The site on this NIPSNAP domain-containing protein from Alphaproteobacteria posed a problem of mixed chemistry: covering an exposed, largely nonpolar patch while accommodating the charges around it. Leu27, Pro28, Tyr29 and Met31 formed the helical patch, with Glu23, Arg24 and Lys32 alongside. Nearby, acidic Glu35, Asp36 and Glu58 mingled with basic Arg56, Arg65 and Arg66.

Target sequence: MIIDHRTYYTKAARTGDFLSLWERMALPYQMKYLEDFIGMFTCDVGDLSQIVHLWRYENQGERERRRTEMYQDPGWLQYIEELKASELLVKMENKILKPVSFSPMQ

Starting sequence of the 91-residue minibinder: SDFSEEQMRQALREAKPYLDRRAQRVAESGGERLSLAELRAFRALGRALRLLRRGAPPAEQVRALRRFVRAFERSGSSEEVQEILRRARAA

Folding the sequences together gives this model.
């Protein structure tokens, strides 16, 4: 099992606009193609521009296969064009995490 | 609730393509959104499929199937959801 820990950074005070766009145009395709949506979170203390979302996959091969299929969907491509045009995101990063032996999530 | 293991597996098999189509319809609508109950059904489906694929212990598989069926029942009162559950009960 792996966790794709994704952090997006918005322009100041634009987090709500990004969340609205993502819920409308990205979330349905991610639910269709990806494996396990753990959740999406805003940062209440620290860098308020941050949005964190977590996805679980059986392994890296499943993650790559599923994301590749999603990237080929015209609706996903339309979301990407809207995202680019919006200029809401300043930065995106991810970490691929593996559980340790005593992690309850395996 | 009163589904057998085989009936729950049948419900999962039929629910998967339905939920995929539901996501597509919502995205294409321009205004419709997946409800929280629908999102929970998608997540419960993903957990069940993962546990089945990895060959988790039988009791864990049954619990995941039961959680999925309950989440799917709660996801909507649509005729399609109810028809899938009705067919599964007949399996």
């Amino acid at each position: 099992m792996i966790i794709d820990h994704r952090t997006y950074y918005t322009k100041a005070a634009r987090t709500g606009d990004f969340l609205s766009l993502w819920e409308r145009m990205a979330l349905p395709y991610q639910m269709k193609y990806l494996e396990d949506f753990i959740g999406m979170f805003t940062c209440d203390v620290g860098d308020l521009s941050q949005i964190v979302h977590l996805w679980r996959y059986e392994n890296q091969g499943e993650r790559e296969r599923r994301r590749t299929e999603m990237y080929q969907d015209p609706g996903w491509l339309q979301y990407i064009e809207e995202l680019k045009a919006s200029e809401l995101l300043v930065k995106m990063e991810n970490k691929i995490l593996k559980p340790v032996s005593f992690s309850p999530m395996q | 609730s009163d589904f057998s293991e085989e009936q729950m597996r049948q419900a999962l098999r039929e629910a998967k393509p339905y939920l995929d189509r539901r996501a597509q319809r919502v995205a294409e609508s321009g205004g419709e959104r997946l409800s929280l109950a629908e999102l929970r059904a998608f997540r419960a489906l993903g957990r069940a499929l993962r546990l089945l694929r990895r060959g988790a212990p039988p009791a864990e598989q049954v619990r995941a199937l039961r959680r999925f069926v309950r989440a799917f029942e709660r996801s909507g009162s649509s005729e399609e959801v109810q028809e899938i559950l009705r067919r599964a009960r007949a399996a």

All structures and effects described here were predicted by a structural model and, however plausible, were not verified by measurement.

The starting binder met the patch with its first two helices and the loop between them, and the second helix presented a row of arginines to the charged region. Each trial made one swap in the parent, meaning the best design up to that point.

## Trial 1: position 33

Swapping arginine 33 to lysine left the binder about as potent as the parent in the prediction. This loop residue packed against the target's Glu23 and formed a salt bridge with it, and lysine did both as well. A positive charge on a long, flexible side chain apparently sufficed. The swap was not retained.

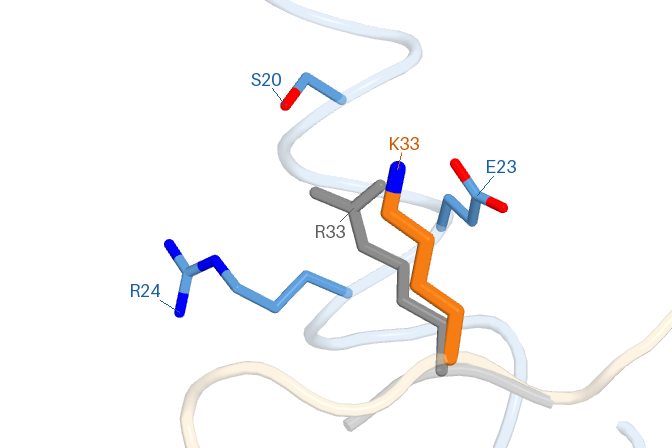
Arginine 33 to lysine near the target's Ser20, Glu23 and Arg24, with the old side chain in gray, the new one in orange and target residues in blue. Each close-up shows one of several predicted models, with close polar atoms joined by dashes; a bond that most other predictions lack is treated as absent in the text.

## Trial 2: position 42

Predicted binding deteriorated sharply with phenylalanine 42 to lysine. From the second helix, Phe42 had rested on the target's Met31, a favorable pairing of an aromatic ring with a thioether. The variant could not be placed on the target with confidence, perhaps because a charged amine was costly to bury against methionine. Phe42 stayed.

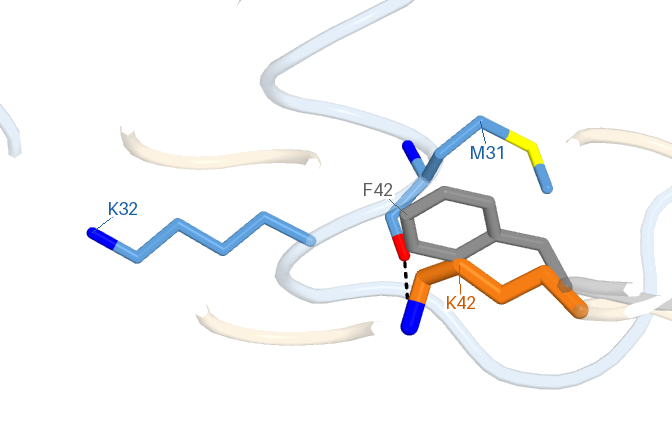
Phenylalanine 42 to lysine, with the target's Met31 and Lys32.

## Trial 3: position 20

In a word, the predicted effect of aspartate 20 to tyrosine was neutral. Asp20, in the first helix, lay against the target's Lys32, whereas tyrosine only grazed it. Giving up both the negative charge and the closer contact cost little, suggesting that this pairing was peripheral. The parent was unchanged.

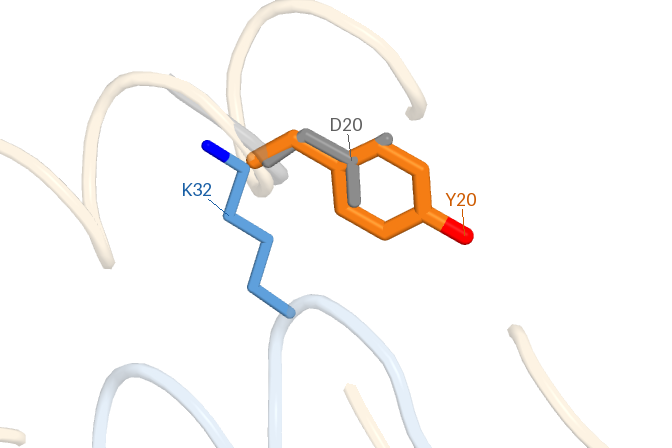
Aspartate 20 to tyrosine beside the target's Lys32.

## Trial 4: position 23

Changing alanine 23 to phenylalanine made the binder far less potent in the model. The methyl group of Ala23, in the first helix, had fitted against the target's Pro28. No reliable binding arrangement emerged with phenylalanine. Although its nonpolar character suited the patch, the ring was probably too large for the space, and the swap was discarded.

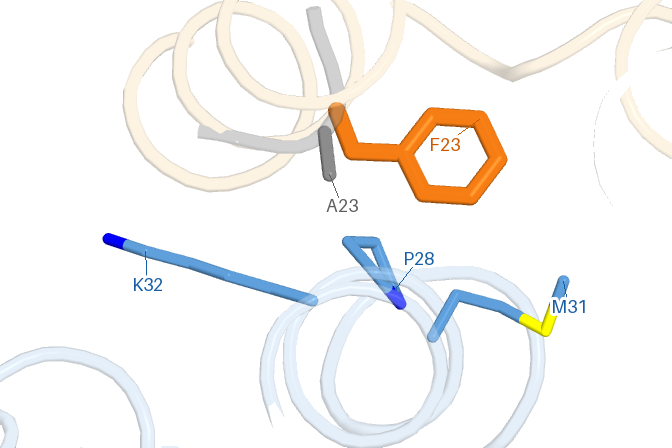
Alanine 23 to phenylalanine, with the target's Pro28, Met31 and Lys32.

## Trial 5: position 34

Modelled binding fell steeply after the swap of leucine 34 to arginine. Leu34 had reached from the loop to cover the target's Pro28 and Met31, and its replacement left the position of the binder uncertain. Neither target side chain could compensate a charged guanidinium group for lost water, which likely explained the decline. Leucine was kept.

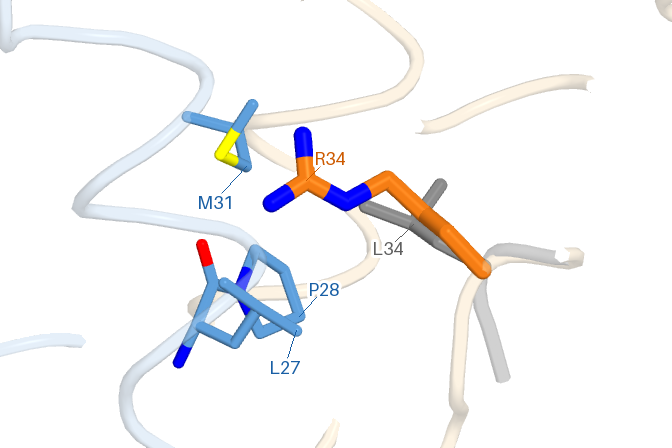
Leucine 34 to arginine, with the variant overlaid on the earlier design's pose near the target's Leu27, Pro28 and Met31.

## Trial 6: position 54

The computed verdict on arginine 54 to methionine was neutral. Arg54, in the second helix, had only brushed the target's Glu58 and Gln106. Methionine settled against Glu58, but a nonpolar contact with an acidic residue at the rim seemed to offer no net gain. The swap was set aside.

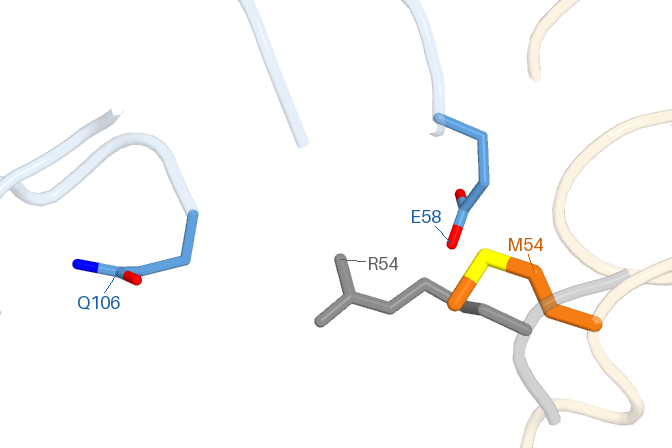
Arginine 54 to methionine, with the target's Glu58 and Gln106.

## Trial 7: position 27

Swapping alanine 27 to glycine rendered the binder far more potent than the parent, according to the prediction. Ala27, late in the first helix, had packed against the target's Pro28 and Tyr29, while glycine made only a glancing contact with the target's Arg24. Lost contacts alone did not explain the gain. Removing the methyl group may have let the helix seat more comfortably, or given the backbone more freedom near the loop. This variant became the parent.

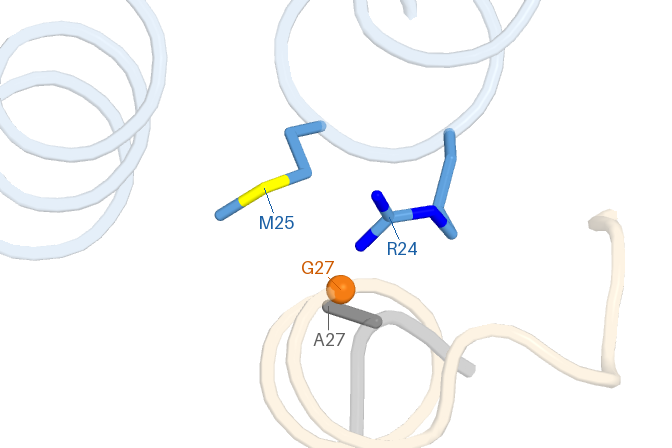
Alanine 27 to glycine, with the old binder overlaid on the new pose near the target's Arg24 and Met25.

## Trial 8: position 32

Predicted binding remained comparable after glutamate 32 to aspartate. Neither acid made a lasting contact with the target from this loop position. Elsewhere, the binder's Arg50 gained a salt bridge to the target's Glu69, and its Arg33 lost both packing and an unfavorable charge proximity with the target's Arg24. These changes brought no net benefit, and Glu32 remained.

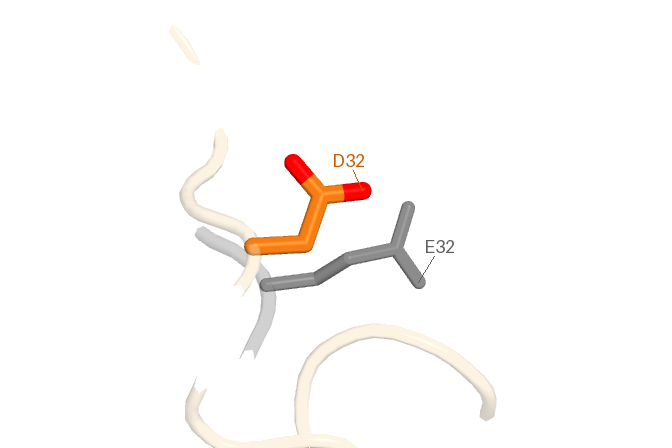
Glutamate 32 to aspartate, with no target residue near enough to be drawn.

## Trial 9: position 23

Summed up in a word, the prediction for alanine 23 to glycine was neutral. The contact with the target's Pro28 gave way to a faint one with Tyr29, and the binder shifted. Its Phe42 now also met the target's Pro28 and Lys32, and its Arg43 gained a hydrogen bond to the backbone of the target's Glu35. Together with the phenylalanine result, this suggested that smallness mattered more here than the methyl contact itself. The parent kept alanine.

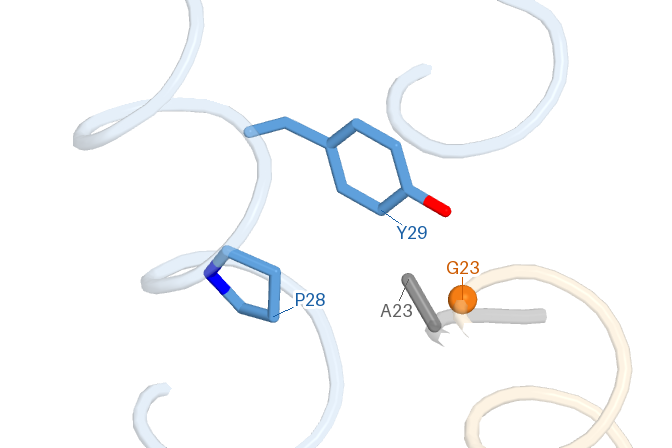
Alanine 23 to glycine beside the target's Pro28 and Tyr29.

## Trial 10: position 26

Replacing valine 26 with leucine made the binder much less potent in the model. Val26, in the first helix, had no persistent target contact in the parent, yet the variant lacked any dependable placement. The contacts did not account for this, though the longer side chain may have crowded the interface or the binder's own loop. The swap was dropped.

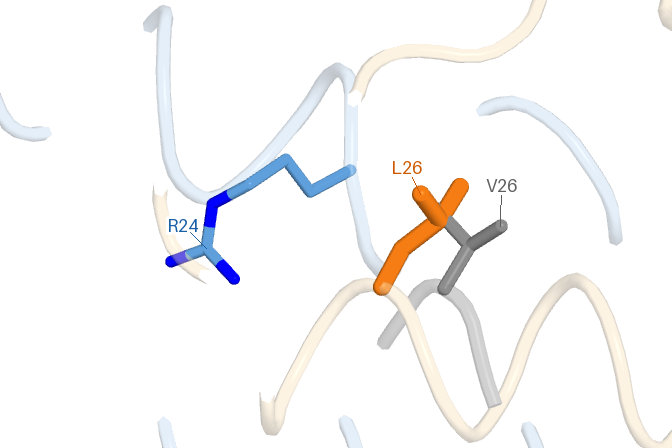
Valine 26 to leucine, with the target's Arg24.

## Trial 11: position 28

Computed binding deteriorated with glutamate 28 to arginine. Glu28, in the first helix, had made no stable target contact. Arginine skimmed the target's Tyr29, and the binder's Arg50 gained packing against the target's Glu35, neither of which explained the decline. Reversing a charge may have been unfavorable in an already arginine-rich binder. Glu28 was retained.

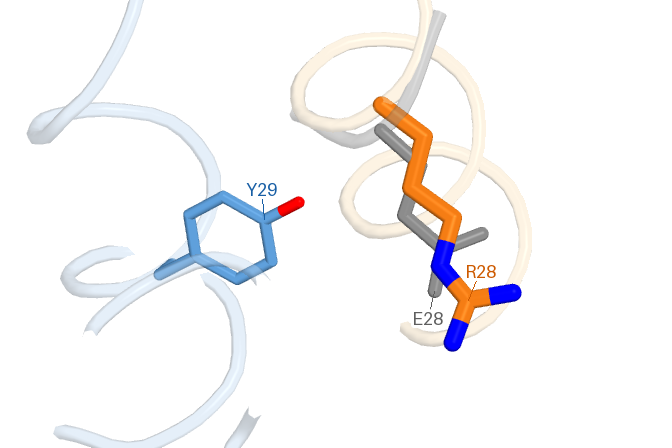
Glutamate 28 to arginine, with the old binder overlaid on the new pose near the target's Tyr29.

## Trial 12: position 32

The predicted outcome of glutamate 32 to lysine was, in short, much worse. Neither side chain held a contact with the target, so no lost pairing was evident. Since aspartate had been tolerated, the negative charge probably mattered, perhaps by steadying the loop among the binder's many arginines. The parent was unchanged.

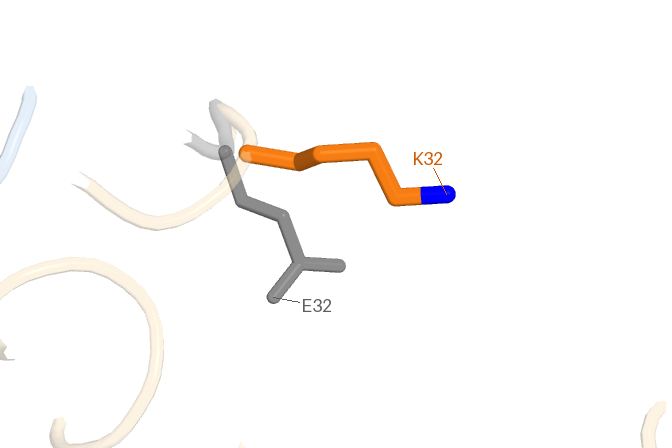
Glutamate 32 to lysine, with no target residue within drawing range.

## Trial 13: position 26

Swapping valine 26 to glutamate left the binder far less potent in the prediction. Valine had no regular target partner to lose, but as with leucine, the model could not confidently position the variant. A nonpolar and an acidic replacement had now fared similarly, suggesting a need for valine's compact, branched shape. Val26 stayed.

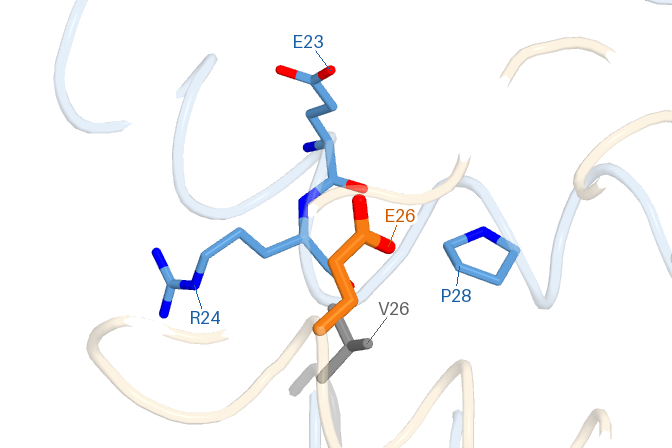
Valine 26 to glutamate, with the target's Glu23, Arg24 and Pro28.

## Trial 14: position 46

Predicted binding improved with glycine 46 to asparagine. Gly46, in the second helix, had offered the target no sustained contact. Asparagine packed against the target's Glu35 and hydrogen-bonded to its backbone. The short, neutral amide apparently bridged a gap and satisfied a polar group in the target's loop without adding charge to a mixed region. This variant, which also carried Gly27, became the parent.

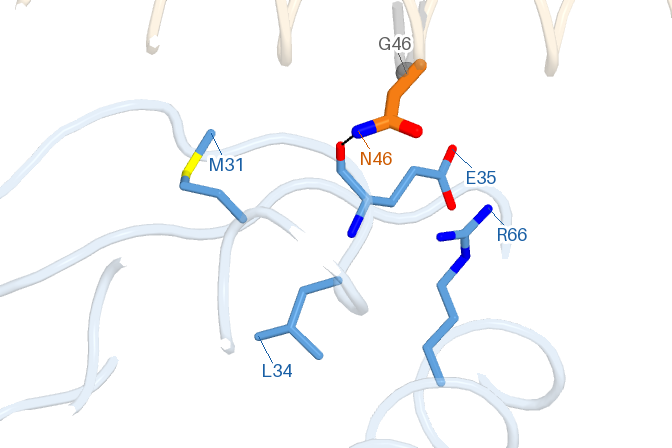
Glycine 46 to asparagine, with the old binder overlaid on the new pose near the target's Met31, Leu34, Glu35 and Arg66.

## Trial 15: position 34

In a word, leucine 34 to phenylalanine was predicted to be neutral. The ring preserved the contacts with the target's Pro28 and Met31 and also reached Leu27. However, the binder's Asp20 and Ala23 lost their packing against the target's Lys32 and Pro28, respectively, which may have offset the gain. Unlike arginine, a larger nonpolar residue was accommodated, but the swap was not adopted.

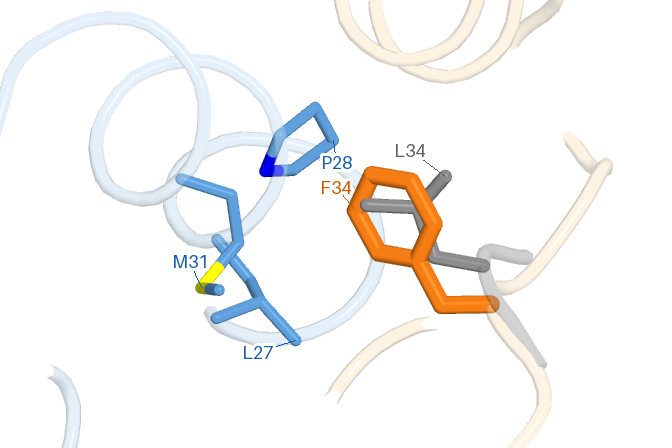
Leucine 34 to phenylalanine, with the target's Leu27, Pro28 and Met31.

## Trial 16: position 9

Changing arginine 9 to glutamate left the binder's expected potency about equal to the parent's. This position, early in the first helix, had no steady interaction with the target before or after. The charge reversal was probably too remote from the interface to matter, and it was not carried forward.

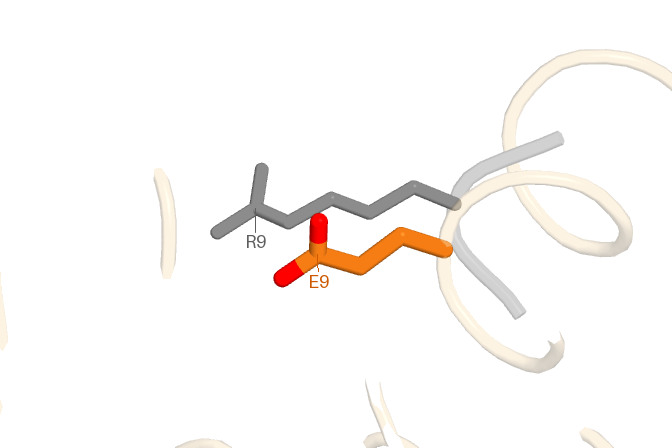
Arginine 9 to glutamate, with no target residue close enough to appear.

## Trial 17: position 45

Modelled binding remained comparable after leucine 45 to alanine. Although it lay in the second helix next to Asn46, neither residue at position 45 consistently touched the target. The bulk of leucine seemed dispensable for the predicted interface, and the parent was left as it was.

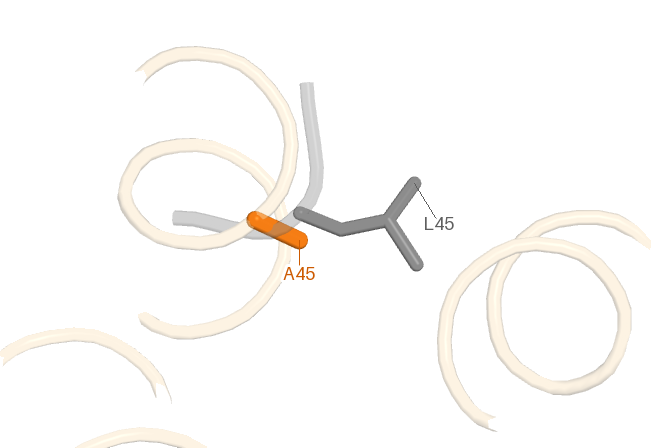
Leucine 45 to alanine, with no target residue near enough to be shown.

## The final design and the target's preferences

The best design combined alanine 27 to glycine with glycine 46 to asparagine. It was predicted to bind far better than the starting design, with a confidently modelled interface.

Final sequence: SDFSEEQMRQALREAKPYLDRRAQRVGESGGERLSLAELRAFRALNRALRLLRRGAPPAEQVRALRRFVRAFERSGSSEEVQEILRRARAA

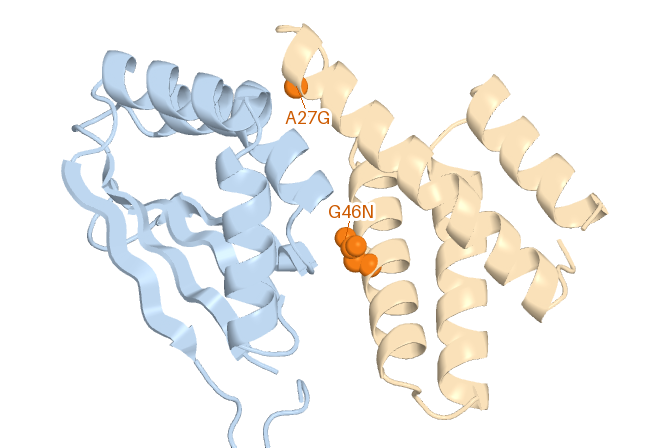
The whole final complex, with the target in pale blue, the binder in pale orange and side chains that differ from the start as orange spheres.

The predictions favored a close, nonpolar cover over the target's Leu27, Pro28 and Met31, supplied by the binder's Leu34, Phe42 and the untested Leu39. Position 34 accepted leucine or phenylalanine. Where the first helix approached the patch, small residues were preferred: alanine or glycine at 23, glycine at 27, and valine at 26, which packed against the target's Pro28 in the final model.

Around the patch, the predictions favored asparagine at binder position 46 to engage the backbone of the target's Glu35, while arginine or lysine at 33 served equally against the target's Glu23. Also present, though never varied, were the binder's Gln24, hydrogen-bonded to the target's Lys32, its Arg43, engaging Asp36 and the Phe37 backbone, and its Arg50, salt-bridged to Glu35. Binder positions 9, 20, 45 and 54 tolerated the swaps tried.

The predictions argued against positive charge at binder positions 34 and 42, a bulky ring at 23, longer side chains at 26, and basic residues in place of the acids at 28 and 32, even though those acids made no steady contact with the target.